The target is arsenate reductase.

Target sequence: MITIYHNPRCSKSRETLALIETLNTTGAPVNVVEYLKTPPTVEELETLHHQLGRPMRDMLRDGEEPYKTLDLGRAELTDAEAYAAIAAHPILLQRPIVVYRGKAAIGRPPEAVRALFE

Starting minibinder: MLSEEEELFLRILLEQARRVRRARRGAGSGRGRRAYRRALRRLIIWAEAYEVYLRRQRRRRNQ

A model of the two together, with the target as the first chain:
Amino acid sequence: MITIYHNPRCSKSRETLALIETLNTTGAPVNVVEYLKTPPTVEELETLHHQLGRPMRDMLRDGEEPYKTLDLGRAELTDAEAYAAIAAHPILLQRPIVVYRGKAAIGRPPEAVRALFE
Amino acid sequence: MLSEEEELFLRILLEQARRVRRARRGAGSGRGRRAYRRALRRLIIWAEAYEVYLRRQRRRRNQ
């Protein structure tokens, strides 16, 4: 199963969804998660972070109001605090994120997700 | 019984409360008062984040 954490109002998210449909030559099911409507839990975010294998800050949108108000730019921010912040304020989640075969990639640029299909 | 997520939020809130107590000890100076106010603001904002989380948990159970 291919999962995409998707925001339909985001062009990179739409482009990435279109791209994974072309890369999905085997016809694996595609699970589109609109994370603003169905926010990820802390446990789901921890799993996603592990599958991504990137620094926690790659999952955070630093231009959003909760980023400033929760002081998420501080050097001592823990991964657990970041998961809690995103679970409470899902607008903080960097998007799109695609998960396939136990690995994840951020679709910025959308082409970065090609590695999941190789 | 508290979920792992509820425990996480409560641990964060407890740590913020401890930071407020420590900062209060220095609040006799101008620099110390500013640090105390920052610590208080952070505690309040995390309490609000927990409140948002709890409202979403209630909605999920009701669906």

All structures and effects on binding described here were predicted by computer, not measured.

## Mutant 1

The binder received glycine in place of Glu5 in its first helix, with tyrosine in place of Trp46 and isoleucine in place of Arg56 in its second. The starting design, which served as the reference for comparison, had no reliable placement on the target, so the old residues had no assignable partners. The predicted effect was negative. The mutant also lacked a clear pose, leaving no contacts to explain the result.

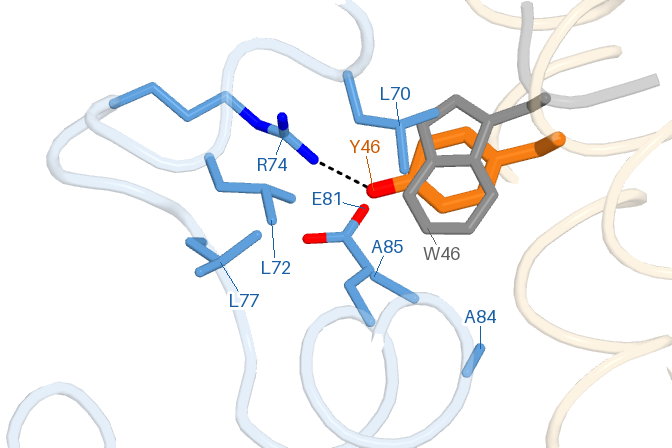
Tyrosine (orange) in place of the binder's Trp46 (gray), with target residues including Leu70, Glu81 and Ala85 in blue. In every panel, a dashed line is a polar contact in that particular model; only those that persist from model to model count as bonds in the text.

## Mutant 2

Tyrosine went in place of Ile12 in the first helix and asparagine in place of Ala49 in the second, again at positions without defined contacts. Together they were expected to hurt. The binder's placement stayed uncertain, and neither change could be singled out.

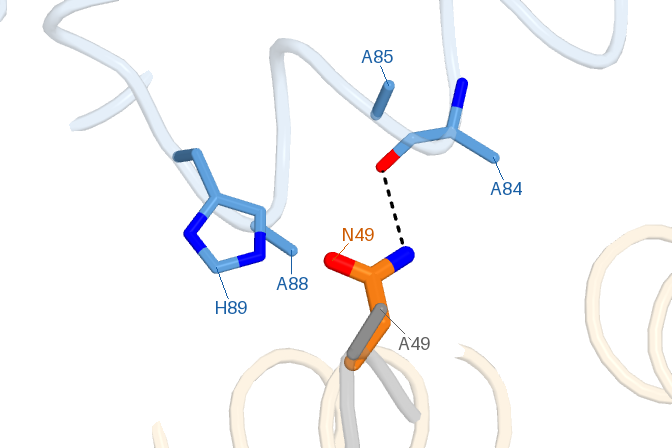
Asparagine in place of Ala49, near the target's Ala84, Ala85, Ala88 and His89.

## Mutant 3

This mutant had glutamine in place of Phe9 and asparagine in place of Gln16 in the first helix, plus alanine in place of Arg42 in the second. None of the old residues had an established partner. The predicted effect was negative, with no dependable pose to suggest why.

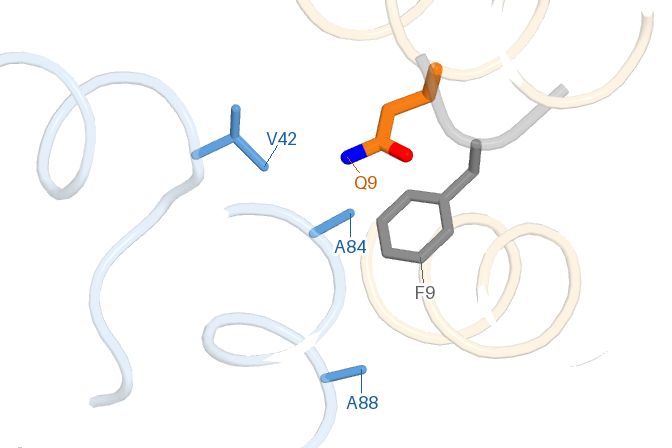
Glutamine in place of Phe9, near the target's Val42, Ala84 and Ala88.

## Mutant 4

Arginine in place of Glu4 and valine in place of Leu8 altered the beginning of the first helix, whose contacts were still undefined. The pair was expected to help, and this mutant became the reference.

The binder now had a definite pose. Arg4 formed a salt bridge with the target's Glu46, while Val8 rested against the target's Val42 and Ala80. Reversing the charge at position 4 plausibly turned repulsion into attraction, though valine may have contributed too.

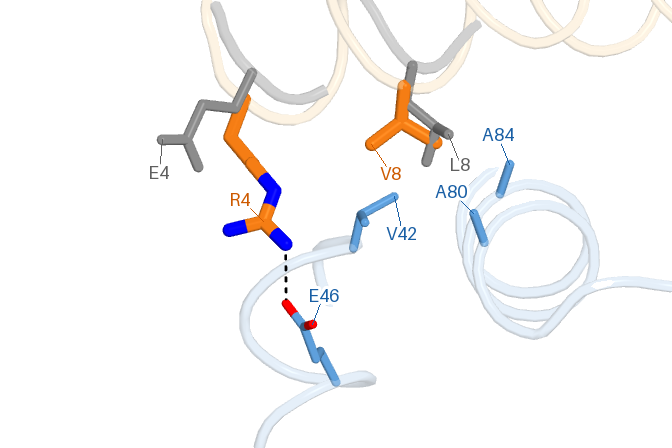
Arginine in place of Glu4 and valine in place of Leu8, with the target's Val42, Glu46, Ala80 and Ala84.

## Mutant 5

Valine was tried in place of Ile12, which lay against the target's Glu81. The predicted effect was about neutral, and isoleucine stayed. Val12 still reached Glu81, suggesting that a similarly branched side chain one carbon smaller could do the same job.

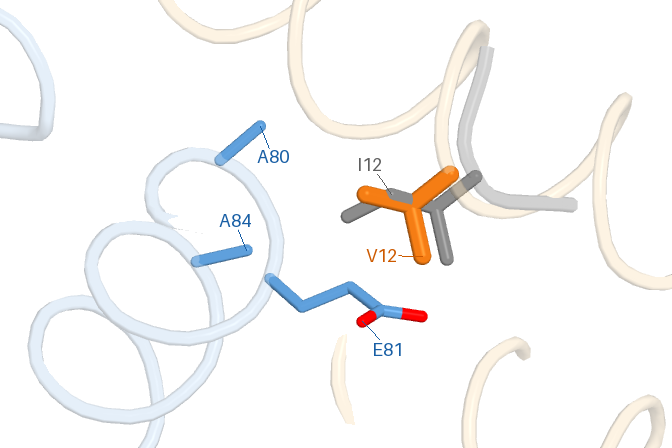
Valine in place of Ile12, beside the target's Ala80, Glu81 and Ala84.

## Mutant 6

Asparagine went in place of Arg4, the partner of the target's Glu46, and leucine in place of Ile12, which touched the target's Glu81. These changes were expected to hurt and were dropped. The binder could no longer be placed reliably. Short, neutral asparagine cannot form a salt bridge, a likely cause, although leucine's different branching may also have mattered.

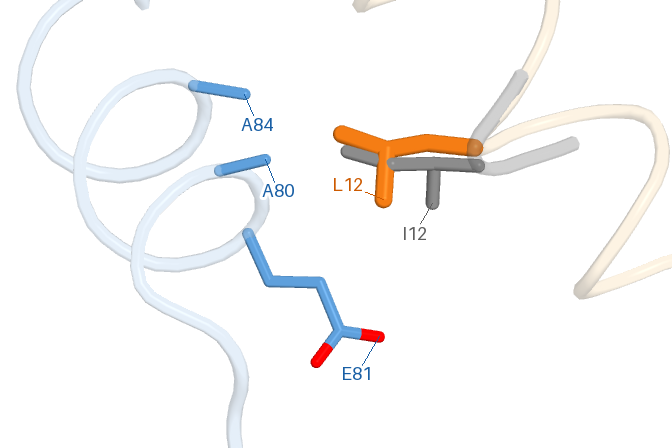
Leucine in place of Ile12, beside the target's Ala80, Glu81 and Ala84.

## Mutant 7

The first helix took arginine in place of Gly26, and the second took alanine in place of Ile45 and glutamate in place of Arg59. Only Ile45 had consistently touched the target, at Thr69 and Leu70. The predicted effect was positive, and all three changes entered the reference.

Ala45 kept the Thr69 contact, while Arg26 and Glu59 found no lasting partners. The binder's Arg42, Trp46 and Arg56 gained packing against the target's Asp71, Ala85 and Pro39, respectively, and its Glu5 lost hydrogen bonds to the target's Thr41 and Val42. A smaller residue at 45 may have let the second helix settle closer, but that change was not tested alone.

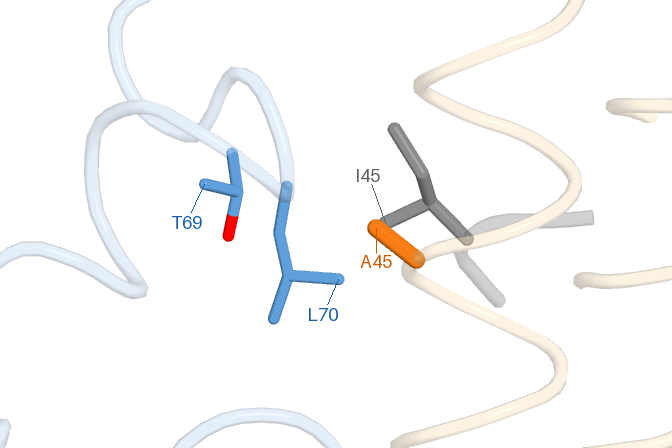
Alanine in place of Ile45, facing the target's Thr69 and Leu70.

## Mutant 8

Methionine was put in place of Ala45, next to the target's Thr69. It was expected to hurt, so alanine remained. Met45 still touched Thr69, but farther along the helix Arg56 lost its hold on the target's Pro39 and Ala87, while the binder's Tyr53 met the target's Ala88. As with isoleucine, bulk here probably shifted the helix.

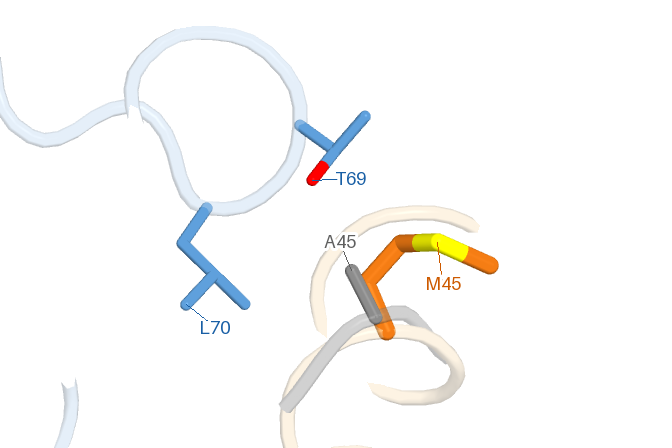
Methionine in place of Ala45, facing the target's Thr69 and Leu70.

## Mutant 9

Isoleucine in place of Val8 came with alanine in place of Phe9. Valine had touched the target's Ala80, and phenylalanine had covered the target's Ala84 and Ala88. The predicted effect was strongly negative, and the defined pose disappeared. Alanines on a helix leave a shallow nonpolar surface that a large side chain can cover, so losing the ring was the likelier cause.

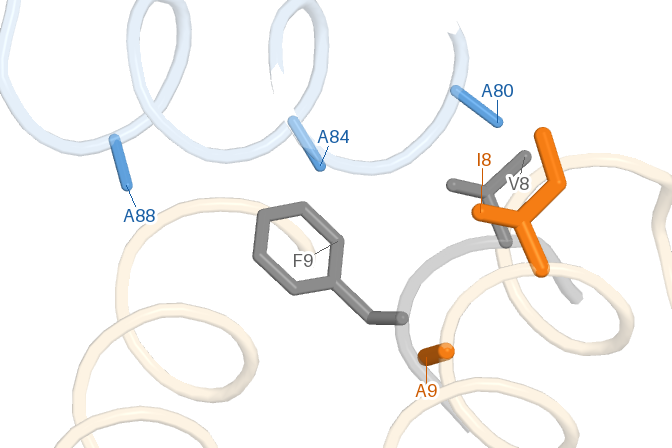
Isoleucine in place of Val8 and alanine in place of Phe9, with the target's Ala80, Ala84 and Ala88.

## Mutant 10

The changes were leucine in place of Phe9, phenylalanine in place of Trp46 and isoleucine in place of Arg56. Phe9 had covered the target's Ala84 and Ala88. Trp46 had lain against the target's Leu70, Glu81, Ala84 and Ala85, with a hydrogen bond to the Leu70 backbone. Arg56 had touched the target's Pro39 and Pro90 and hydrogen-bonded to its backbone at Ala87 and Ala88.

The combination was expected to hurt greatly, and no trustworthy pose remained. Shrinking three interface residues probably cost both packing and hydrogen bonds, in shares that could not be separated.

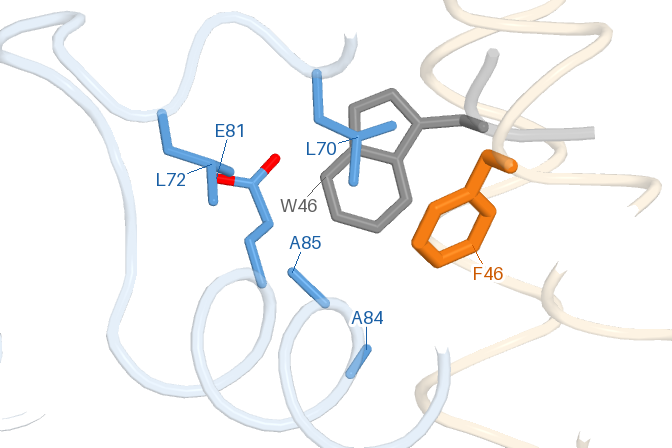
Phenylalanine in place of Trp46, among the target's Leu70, Leu72, Glu81, Ala84 and Ala85.

## Mutant 11

Tyrosine in place of Trp46 was now tried alone, where tryptophan spanned the target's Leu70 and the helix bearing Glu81, Ala84 and Ala85. The predicted effect was negative, and the reference stood. Tyr46 touched Leu70 and Glu81 and hydrogen-bonded to the Glu81 backbone, but missed both alanines and lost the bond to Leu70. The new hydrogen bond apparently could not make up for tryptophan's broader double ring.

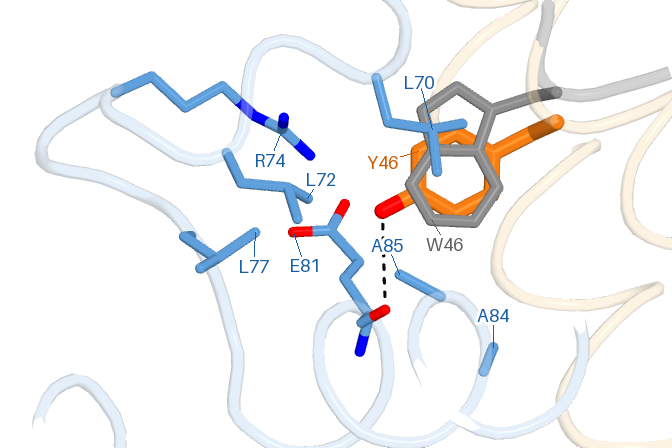
Tyrosine in place of Trp46, with target residues including Leu70, Glu81, Ala84 and Ala85.

## Mutant 12

The second helix received asparagine in place of Val52 and phenylalanine in place of Arg56. Valine had only grazed the target's Ala88, whereas arginine had engaged the target's Pro39, Pro90 and backbone at Ala87 and Ala88. Expected to help, the two changes were carried into the reference.

Asn52 sat against Ala88 and hydrogen-bonded to the target's His89. Phe56 gave up the backbone bonds but retained both prolines, whose rings are good partners for aromatic side chains. Either change could have supplied the gain.

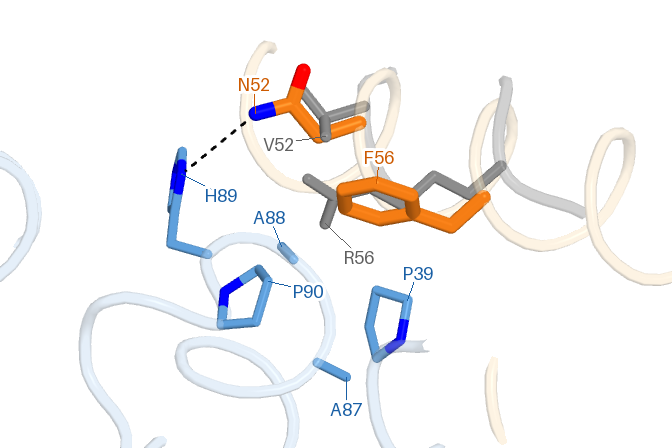
Asparagine in place of Val52 and phenylalanine in place of Arg56, with the target's Pro39, Ala87, Ala88, His89 and Pro90.

## Mutant 13

Glutamate went in place of Arg22, a first-helix residue with no persistent target contact. Predicted binding was essentially unchanged, and arginine was kept. Glu22 found no partner either, so the charge reversal was probably too far from the target to matter.

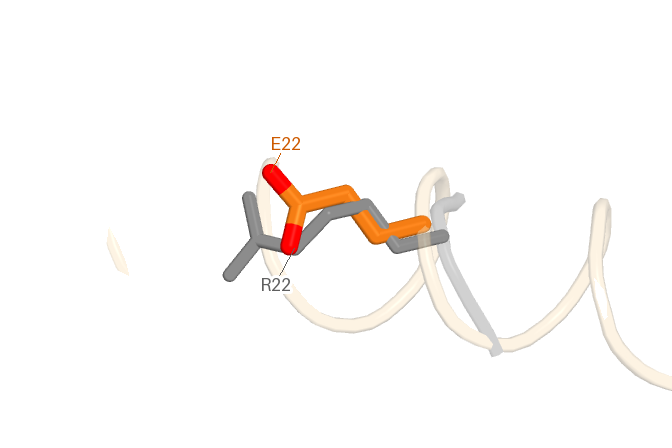
Glutamate in place of Arg22, with no target residue near enough to show.

## Mutant 14

Glycine was placed alone at position 5, in place of the glutamate that touched the target's Val42 and sat near its Glu43. The predicted effect was strongly positive, making this mutant the reference.

Gly5 only brushed those two residues. The binder's Arg4 and Tyr53 gained packing against the target's Glu43 and Val42, respectively, and its Asn52 bonded to the target's Ala88 backbone, although its Arg19 lost a salt bridge with the target's Glu76. Glycine usually destabilizes helices, but relief from charge repulsion and crowding likely outweighed that cost. The same change had appeared in mutant 1, showing that a different background and accompanying changes can hide a benefit.

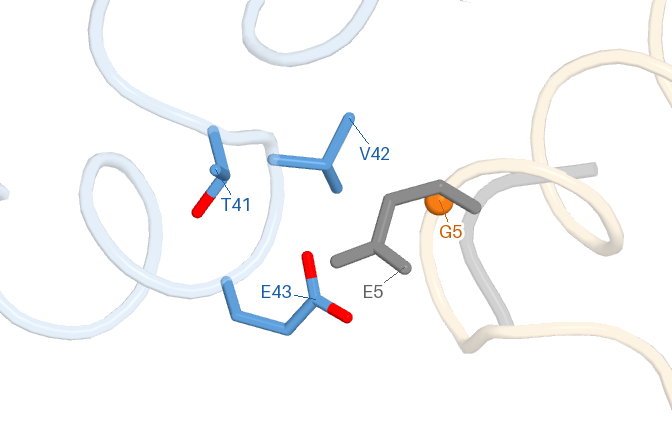
Glycine in place of Glu5, beside the target's Thr41, Val42 and Glu43.

## Mutant 15

Isoleucine in place of Val8, which touched the target's Ala80, was tested by itself. It was expected neither to help nor to hurt, and valine stayed. Ile8 made the same contact. This tolerance pointed further toward the loss of Phe9 as the problem in mutant 9.

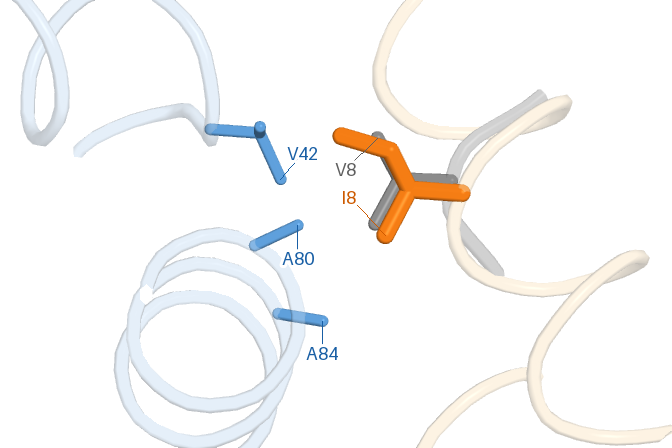
Isoleucine in place of Val8, near the target's Val42, Ala80 and Ala84.

## Mutant 16

Leucine went in place of Trp46 and glutamate in place of Tyr53. Tryptophan had covered the target's Leu70, Glu81, Ala84 and Ala85, and tyrosine its Val42 and Ala87. A large negative effect was predicted, and the binder lost its clear placement. Removing two broad rings while bringing a charge to a nonpolar patch probably left too little packing.

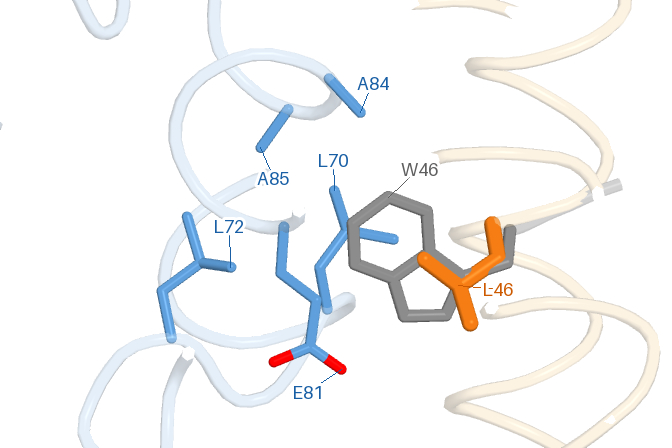
Leucine in place of Trp46, laid onto the reference's pose near the target's Leu70, Glu81, Ala84 and Ala85.

## Mutant 17

This mutant combined leucine in place of Val8, next to the target's Ala80, with phenylalanine in place of Trp46, which reached from the target's Leu70 to its Ala84 and Ala85. The pair was expected to hurt and was set aside.

Leu8 touched the target's Val42 as well as Ala80. Phe46 retained the target's Leu70 and Glu81 but, like tyrosine, missed Ala84 and Ala85, and the binder's Phe9 slipped off the target's Ala88. The smaller ring was a plausible cause, though leucine could have shared the blame.

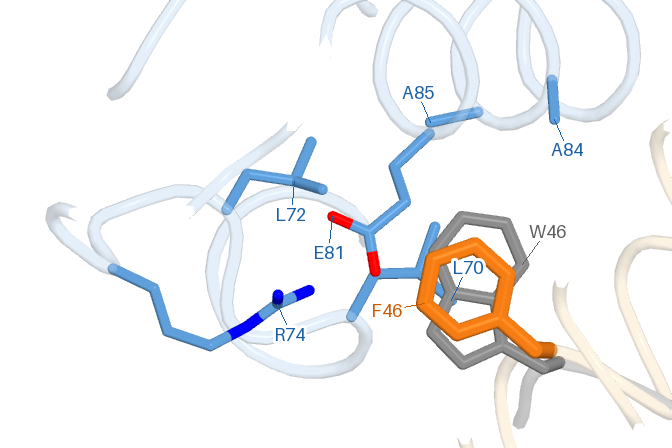
Phenylalanine in place of Trp46, with target residues including Leu70, Glu81, Ala84 and Ala85.

## Mutant 18

Leucine was put in place of both Ala49 and Gln57 in the second helix. Alanine had lightly touched the target's Ala88 and His89, and glutamine its Thr41. The predicted effect was strongly negative, so neither change was kept.

Leu57 remained marginal, whereas Leu49 pressed against the target's Leu70, Ala85, Ala88 and His89. Meanwhile, the binder's Phe9, Arg42 and Ala45 lost packing with the target's Ala88, Asp71 and Thr69, respectively. Leu49 may have acted as a wedge, gaining local contact at the expense of the overall fit.

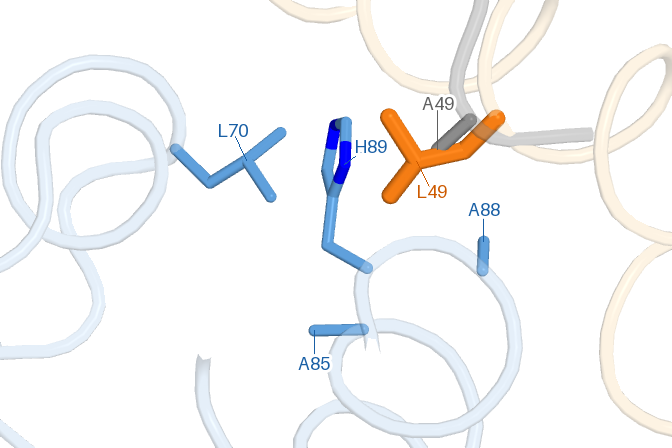
Leucine in place of Ala49, among the target's Leu70, Ala85, Ala88 and His89.

## Mutant 19

Lysine went in place of Arg4, which lay against the target's Glu43 and formed a salt bridge with its Glu46. The predicted effect was roughly neutral, leaving the reference unchanged. Lys4 preserved both interactions and added a hydrogen bond from its backbone to Glu43, suggesting that either long, positive side chain could serve.

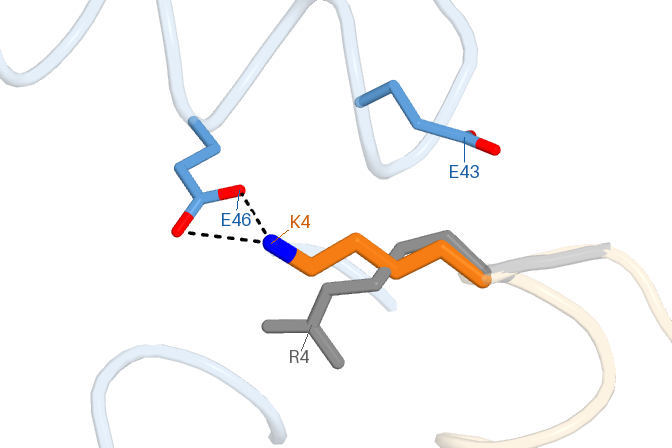
Lysine in place of Arg4, beside the target's Glu43 and Glu46.

## What the predictions favored

The best design was mutant 14, predicted to bind far better than the start. It carried Arg4, Gly5, Val8, Arg26, Ala45, Asn52, Phe56 and Glu59 as its changes.

Final sequence: MLSRGEEVFLRILLEQARRVRRARRRAGSGRGRRAYRRALRRLIAWAEAYENYLRFQRERRNQ

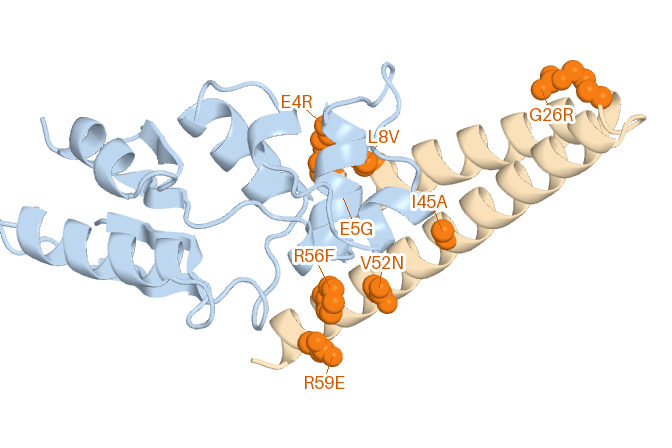
The final complex, with the target pale blue, the binder pale orange and side chains that differ from the start as orange spheres.

The predictions favored broad aromatic side chains over the target's alanine-rich helix. Tryptophan at binder position 46 had the clearest support, reaching both that helix and the target's Leu70. The binder's Phe9 covered the target's Ala84 and Ala88, Tyr53 the target's Val42 and Ala87, and Phe56 the target's Pro39 and Ala88, although these three were changed only in combinations. Beside the rings, valine or isoleucine suited binder positions 8 and 12, while the close approaches favored glycine at 5 and alanine at 45 and probably 49.

Around this core, the modelled interface paired the binder's Arg4, Arg42 and Arg60 with the target's Glu46, Asp71 and Glu44, respectively, with lysine serving about as well at 4. The binder's Asn52 added a hydrogen bond to the target's Ala88 backbone. The predictions argued against shrinking the aromatic residues, adding bulk at 45 or 49, removing the positive charge at 4, or placing glutamate near the target's Glu43 and Glu46.